User: What is the target?

Advisor: It is the biotin carboxyl carrier protein of acetyl-CoA carboxylase, from Bacillota.

User: Here is its sequence: MLSLEEIKELVKVLEDSSLNKLELKYEDGKVLLEKTVTAINEPVVNTTVAPMAMPAKTGEQIVEITAPMVGTFYGAPDPKAEPFVKVGSKVTPNTVVCILEAMKLFSEIEAEVEGEITEILVKDGEFVEFGQPLFKVKTV

And here is the starting design, a 64-residue minibinder: SDVEEIIERFMERMRELQARLRAAGGDGRLRAAIYAEIRRENERFAREHPEEMEEYMRRARAAQ

Computed backbone of the complex, before any changes:
């Protein structure tokens, strides 16, 4: 069985031979397909091996709600109101979780996922960048 | 200047998207599409105009 150790070599062989099976034809752009990407960067990334794939995740997955735009984070609709969500809150895709404000443009940000908030990664008044994680959600 | 003009166009686009989002009301599918557009616009702006994006962020941060 542990052909697996051999599988490592198989992986190598695969790199070479896979080249051989299909690659030939379509790949003329090839590169794009397999290699390019894999070769260039991730190889090393492979070294990151640790997709740390949170091994712990069993029956639930953690996803992040990220900022769709830059701006100042506000967790409540106004300074004296209750926050839209807090750790433990259940959300649906249409649940507003915060407001981002930039240059007088205020946007309510919806969760876009269903689950339970497990962390709030930013504080009121904190400036966030496009794509910055704002919340962690445990999905079902 | 070019920087100012580029930022103004971006802000105008964002205002349009915000207005569409408001007009979408409770139509969840439409809202999701508009959010995707907002993300795409921000990604494009950052990619095509990185210096202007930095200036935009600097202004937004200073306006707090």
């Amino acid at each position: 069985m542990l052909s697996l150790e051999e599988i490592k070599e198989l992986v190598k062989v695969l790199e070479d031979s896979s080249l051989n099976k299909l690659e030939l034809k379509y790949e003329d752009g090839k590169v794009l397909l397999e290699k390019t990407v894999t070769a260039i960067n991730e190889p090393v990334v492979n070294t990151t091996v640790a997709p740390m794939a949170m091994p712990a995740k069993t029956g639930e997955q953690i996803v992040e709600i990220t900022a769709p735009m830059v701006g100042t984070f506000y967790g409540a609709p106004d300074p004296k109101a209750e926050p839209f969500v807090k750790v433990g809150s259940k959300v649906t895709p249409n649940t507003v979780v915060c407001i981002l404000e930039a240059m007088k443009l205020f946007s309510e940000i919806e969760a876009e996922v269903e689950g339970e908030i497990t962390e709030i990664l930013v504080k009121d008044g904190e400036f966030v960048e496009f794509g910055q994680p704002l919340f962690k959600v445990k999905t079902v | 200047s070019d920087v100012e003009e580029i930022i103004e166009r971006f802000m105008e686009r964002m205002r349009e998207l915000q207005a569409r989002l408001r007009a979408a009301g409770g139509d969840g599918r439409l809202r999701a599409a508009i959010y995707a557009e907002i993300r795409r616009e921000n990604e494009r702006f950052a990619r095509e105009h990185p210096e202007e994006m930095e200036e935009y962020m600097r202004r937004a941060r200073a306006a707090q």

Where do they meet?

Advisor: All structures and outcomes here are computed predictions, not measurements. The binder's three helices face a site of strands and loops, where the target's hydrophobic P68, M69, V70, M103, F127 and F130 lie alongside polar T66 and acidic E108, E110, E112 and E129. Every residue named with a number above 64 is the target's.

User: Binder R39, in helix 2, hydrogen-bonds to target T66, rests against P68 and forms a salt bridge with E112. What does R39I do to binding?

Advisor: Predicted binding becomes far weaker, and the mutant has no reliable placement on the target. Isoleucine is short and uncharged, so it presumably cannot replace arginine's polar links. The starting design remains the reference, the best so far, on which each mutant is built.

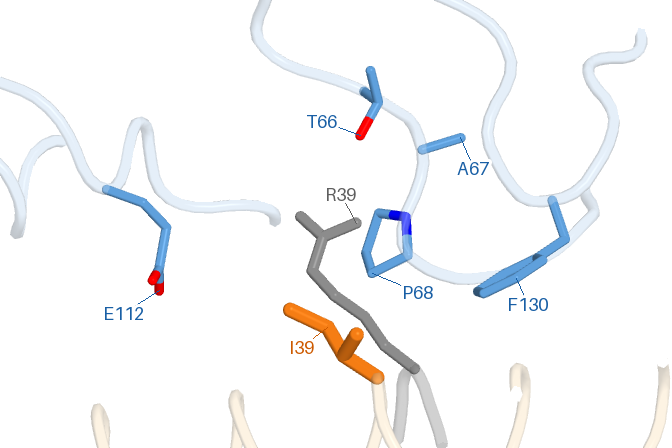
R39I is shown near target T66, P68 and E112, with the old side chain gray, the new one orange and target residues blue. Here and below, any dashes link polar atoms that lie close in one sampled model; a bond that most other predictions lack is treated as absent in the text.

User: M57, in helix 3, lies against target V70, F127 and E129. Is the M57F mutant a stronger binder?

Advisor: No, it is predicted to be much weaker, and its position on the target is uncertain. Both side chains are hydrophobic, but a rigid ring may not fit where flexible methionine does.

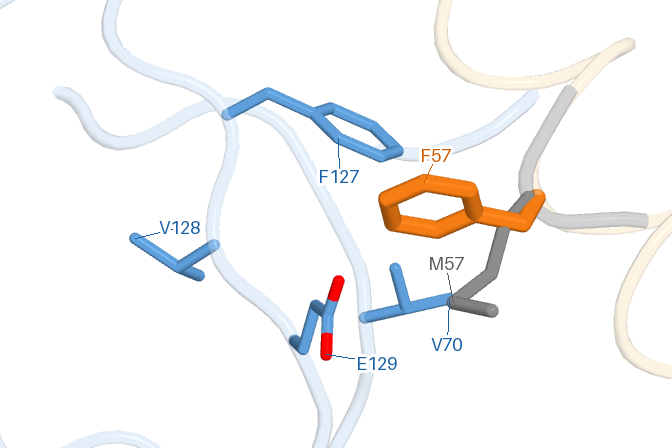
M57F is shown with target V70, F127 and E129.

User: G25, in a binder loop, has no lasting target contact. Is it correct to say that G25R outperforms the reference?

Advisor: Yes, it does in the predictions. R25 forms a salt bridge with target E108, and binder Q18 gains a hydrogen bond to the F106 backbone. A positive charge probably suits this acidic part of the site. G25R joins the reference.

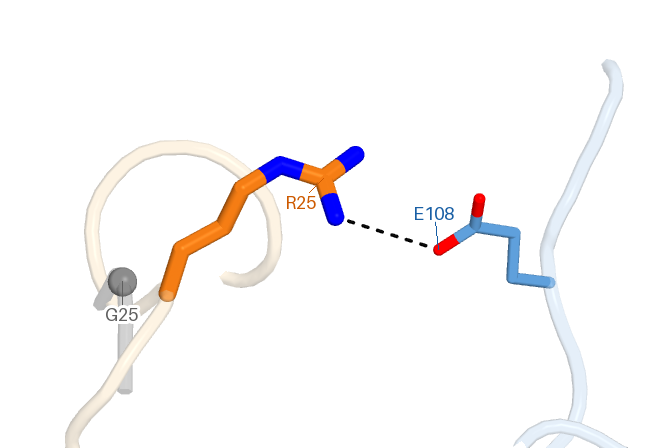
G25R is shown with target E108.

User: Back at R39, which touches target T66, P68 and E112, is R39S likely to reinforce the interaction?

Advisor: No, it is expected to undermine it severely, and no dependable bound arrangement emerges. Serine can hydrogen-bond yet fares badly like isoleucine, suggesting that polarity without arginine's reach and charge is insufficient.

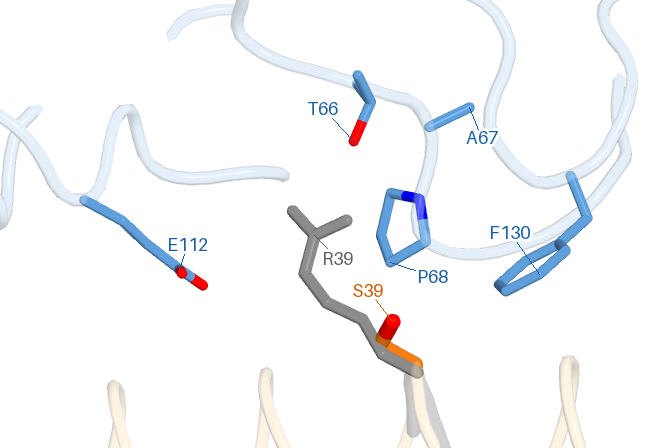
R39S is shown with target T66, P68 and E112.

User: R39K/R61V changes that same arginine along with R61, which leans on target F127 from helix 3. Does it disrupt association?

Advisor: Yes, modelled association is badly disrupted, leaving no trustworthy placement. Lysine keeps the charge but lacks arginine's branched guanidinium group, which may be needed to engage T66 and E112 together. That fits all the replacements at 39, though R61V could share the blame.

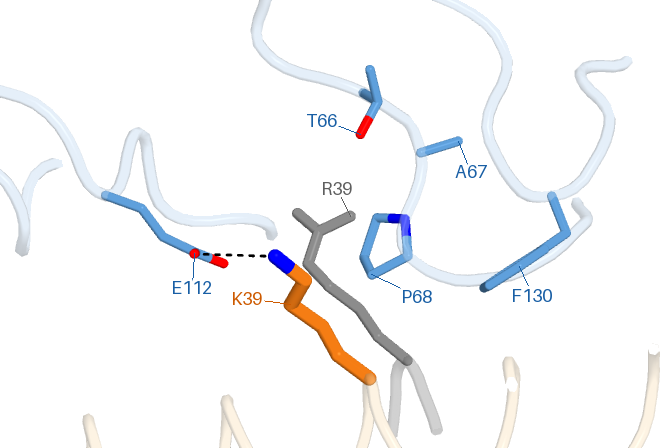
R39K is shown with target T66, P68 and E112.

User: A32 and A46, both in helix 2, make no regular target contact. Does A32R/A46M bind more tightly than the reference?

Advisor: Yes, it is predicted to bind more tightly. R32 hydrogen-bonds to target N94, pairs with the charge of E110 and touches E112, while M46 reaches F130. Binder R61 also gains a salt bridge to E129. The longer side chains plausibly use surface that alanine cannot reach, though their contributions cannot be separated. Both edits are kept.

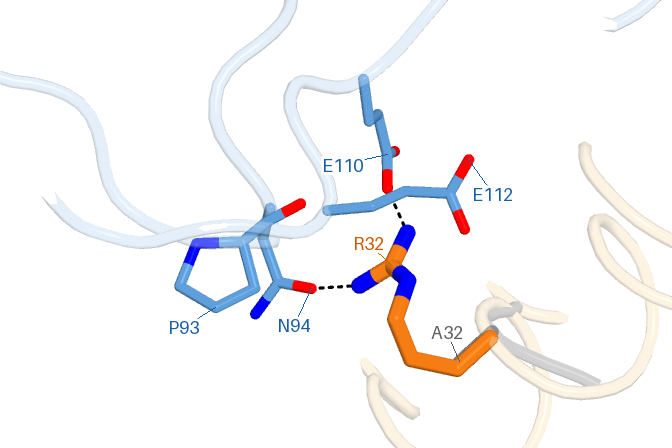
A32R is shown with target N94, E110 and E112.

User: In helix 2, Y35 hydrogen-bonds to the target's E108 backbone and touches E110 and E112, while F45 has no stable contact. What consequence does Y35Q/F45M have?

Advisor: Computed binding becomes stronger, making this the reference. Q35 nestles among target P68, I109, E110 and E112, hydrogen-bonding to E112 and the E110 backbone, while M45 stays off the interface. Binder I38 gains contact with M69, although R39 loses its bond to the T66 backbone and R61 its salt bridge. Glutamine's slim amide may fit better than a ring, but F45M could contribute indirectly.

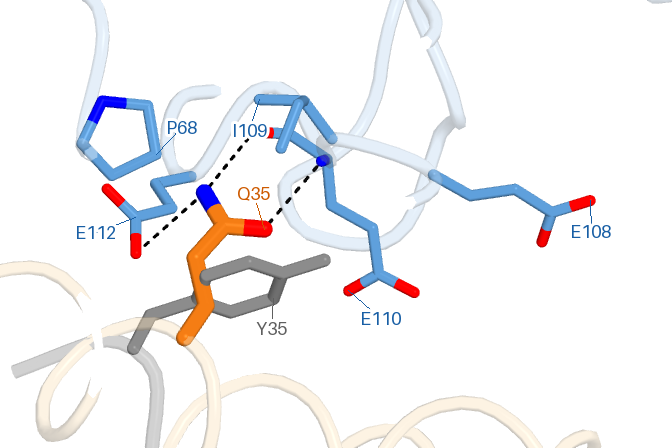
Y35Q is shown with target P68, E108, I109, E110 and E112.

User: D2, in helix 1, has no persistent target contact, and M46 rests on target F130. Is D2N/M46L a stronger binder?

Advisor: Yes, it is predicted to be stronger, and both edits carry forward. The contacts do not explain why: N2 has no target partner, L46 only grazes F130, and binder N42 loses its hydrogen bond to the P68 backbone. Removing a negative charge might help against an acidic site.

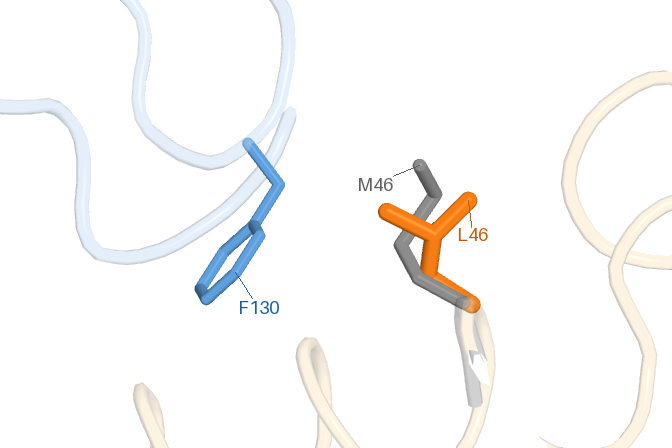
M46L is shown with target F130.

User: R32 now hydrogen-bonds to target N94, and R61 touches F127. Does R32N/R61V outperform the reference?

Advisor: No, it underperforms in the predictions. N32 hydrogen-bonds to target E110 and the P93 backbone, and V61 still meets F127. Each edit removes a positive charge near target glutamates, which may cost more than the new bonds return.

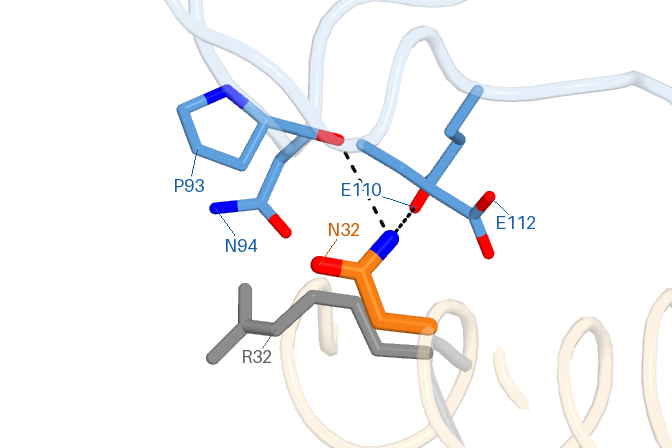
R32N is shown with target P93, N94 and E110.

User: In helix 1, L21 just brushes target S107 and E108, and R22 brushes F106. Is L21T/R22I likely to reinforce the interaction?

Advisor: No, the predicted interaction is left about as it is, so the reference stands. Neither new residue holds a target contact, while binder M53 picks up V70 and A60 picks up A102. Positions 21 and 22 seem peripheral.

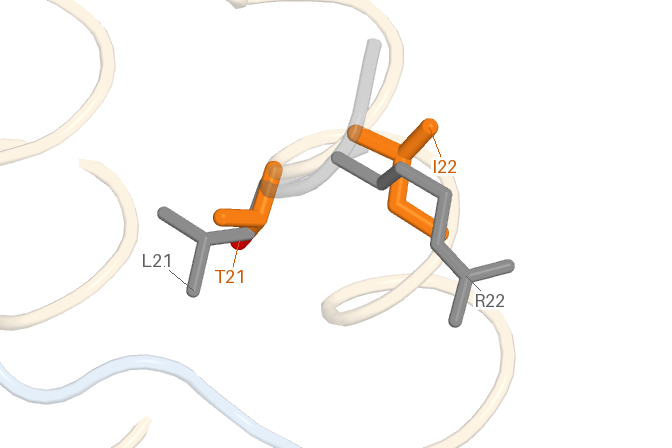
L21T/R22I is shown with the old binder laid onto the new pose and no target residue close enough to draw.

User: R22 skims target F106, and A63, in helix 3, has no consistent contact. Does R22K/A63L disrupt association?

Advisor: No, modelled association is essentially unaffected, and the edits are not kept. K22 has no firm partner, and L63 touches target M103. Other binder residues already cover that methionine, so further contact may add little.

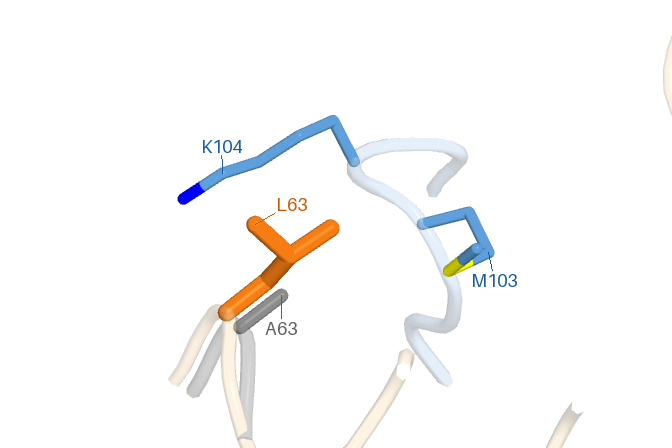
A63L is shown with target M103 and K104.

User: R32 bonds to target N94, and Q35 bonds to E110 and E112 while touching P68 and I109. Does R32A/Q35V bind more tightly than the reference?

Advisor: No, predicted binding is weaker. A32 no longer engages the target, V35 retains only P68, and contacts shift elsewhere. The likely cost is that small nonpolar side chains cannot supply the hydrogen bonds this polar patch accepts.

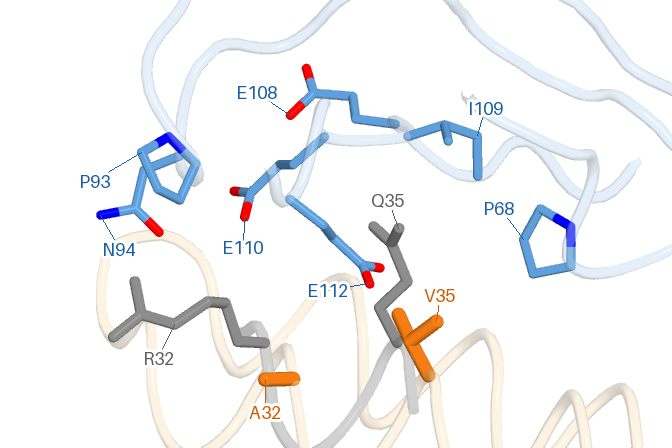
R32A/Q35V is shown with target P68, N94, E110 and E112.

User: N42, in helix 2, sits against target M69 and F130, and M57 against V70 and F127. How does N42L/M57E affect binding?

Advisor: It becomes far weaker in the predictions, with no convincing bound structure. Glutamate would put a negative charge on a hydrophobic patch near target E129, and leucine may fit poorly in asparagine's place. Either edit could be responsible.

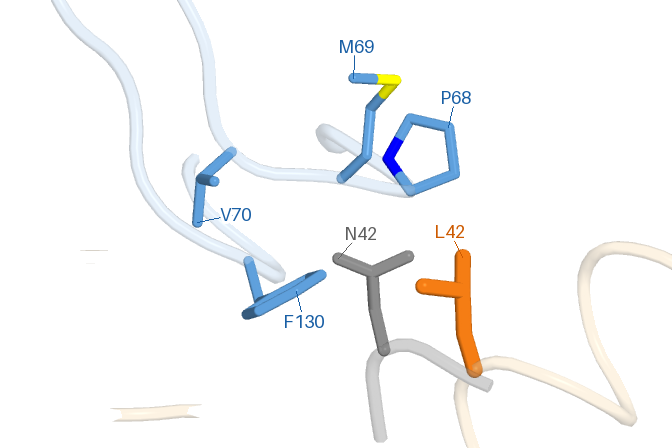
N42L is shown with target P68, M69 and F130.

User: In helix 2, G28 lies at the edge of contact with target N94, and I38 touches M69. Is G28W/I38L a stronger binder?

Advisor: No, it is computed to be weaker. W28 lies against N94 and L38 keeps M69, but binder R32 loses its bond to N94 and Q35 its contact with P68. The bulky tryptophan may displace R32, though leucine's different shape could also matter.

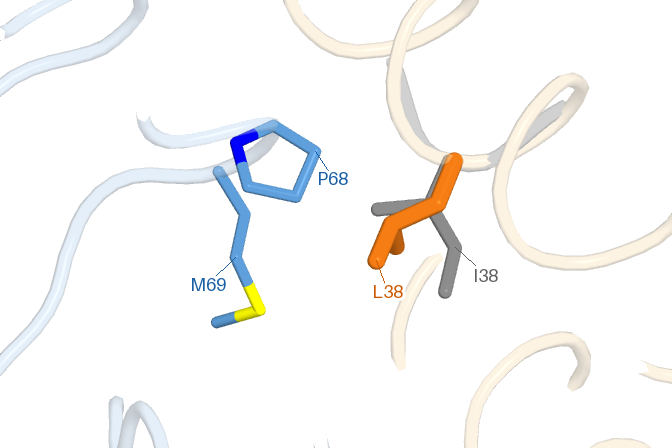
I38L is shown with target P68 and M69.

User: A60, in helix 3, touches target M103 and F127. Is it correct that A60K outperforms the reference?

Advisor: No, it is predicted to underperform by a wide margin. K60 meets V70 and F127, and the interface rearranges: helix 1 gains contacts, but binder Y56 loses M103, N42 loses M69 and R31 loses a salt bridge to E108. A long, charged side chain probably cannot fit this close hydrophobic spot without shifting the binder.

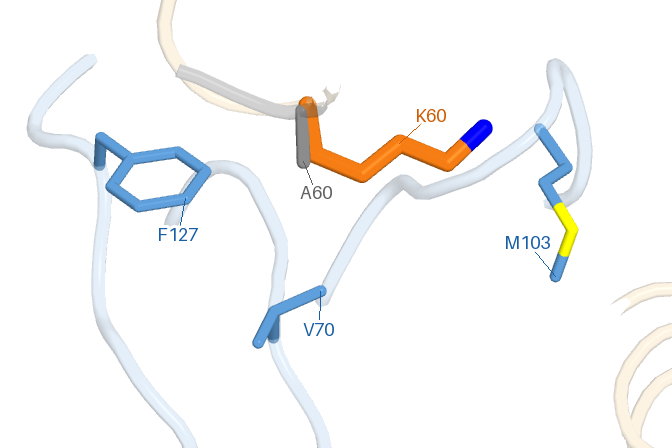
A60K is shown with target V70, M103 and F127, the old binder laid onto the new pose.

User: Q35 engages target P68, I109, E110 and E112, and M57 touches V70 and F127. Is Q35M/M57F likely to reinforce the interaction?

Advisor: No, it is expected to undermine it greatly. M35 keeps only P68 and F57 only V70, while binder R39 loses its hydrogen bond to T66. M57F alone is very damaging in the starting design, so it may explain much of this, and losing glutamine's hydrogen bonds may add to the harm.

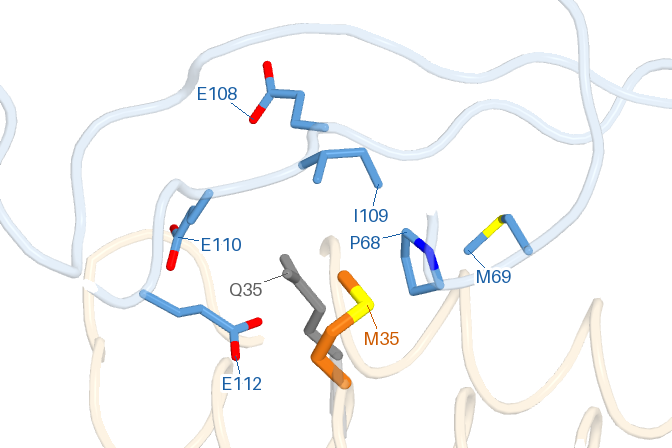
Q35M is shown with target P68, I109, E110 and E112.

User: L46 makes only glancing contact with target F130. Does L46I disrupt association?

Advisor: No, predicted association is about the same, and the reference keeps leucine. I46 sits more fully against F130, and binder M53 touches V70. These similar hydrophobic side chains appear interchangeable here.

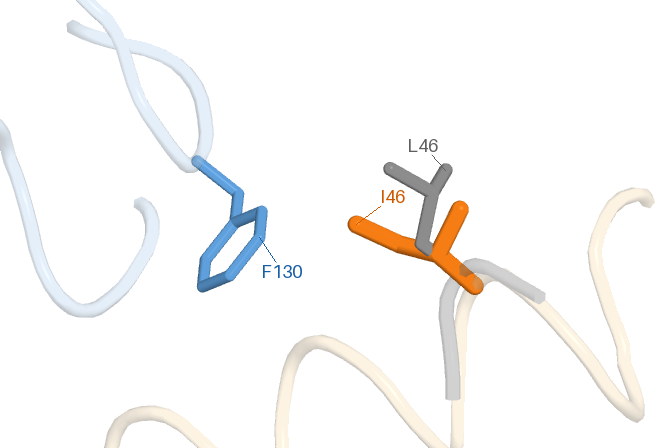
L46I is shown with target F130.

User: Which design is best overall?

Advisor: The design carrying D2N/G25R/A32R/Y35Q/F45M/A46L, which has a confidently modelled interface and is predicted to bind far better than the start. Its sequence is: SNVEEIIERFMERMRELQARLRAARGDGRLRRAIQAEIRRENERMLREHPEEMEEYMRRARAAQ

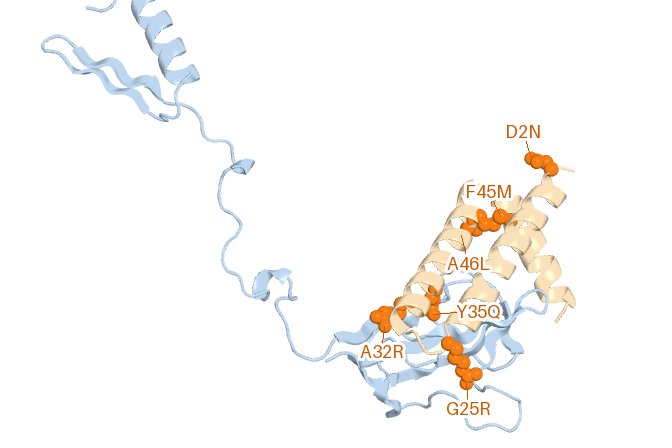
The final complex is shown with the target pale blue, the binder pale orange and side chains that differ from the start as orange spheres.

User: What does this target want from a binder?

Advisor: The predictions favor positive charges and hydrogen-bonding groups facing the target's acidic patch. Arginine at binder position 39 links T66 and E112, and every mutant replacing it fares far worse. Nearby, R31 pairs with E108 and E110, R32 bonds to N94, and Q35 bonds to E110 and E112, though the evidence for 32 and 35 comes from paired edits. Arginine at 25 is also favored, although its salt bridge does not persist in the final design.

On the hydrophobic patch, they favor a close fit: flexible methionine at 57 against target V70 and F127, and small alanine at 60 against M103 and F127. Binder M11, M14 and Y56 also cover this surface but are untested. I38 and N42 meet M69, and position 46 accepts leucine or isoleucine.

They disfavor replacing R39, a ring or possibly an acid at 57, lysine at 60, and probably nonpolar residues at 35. Extra contact alone, as at 63 or 28, is no assurance of better predicted binding.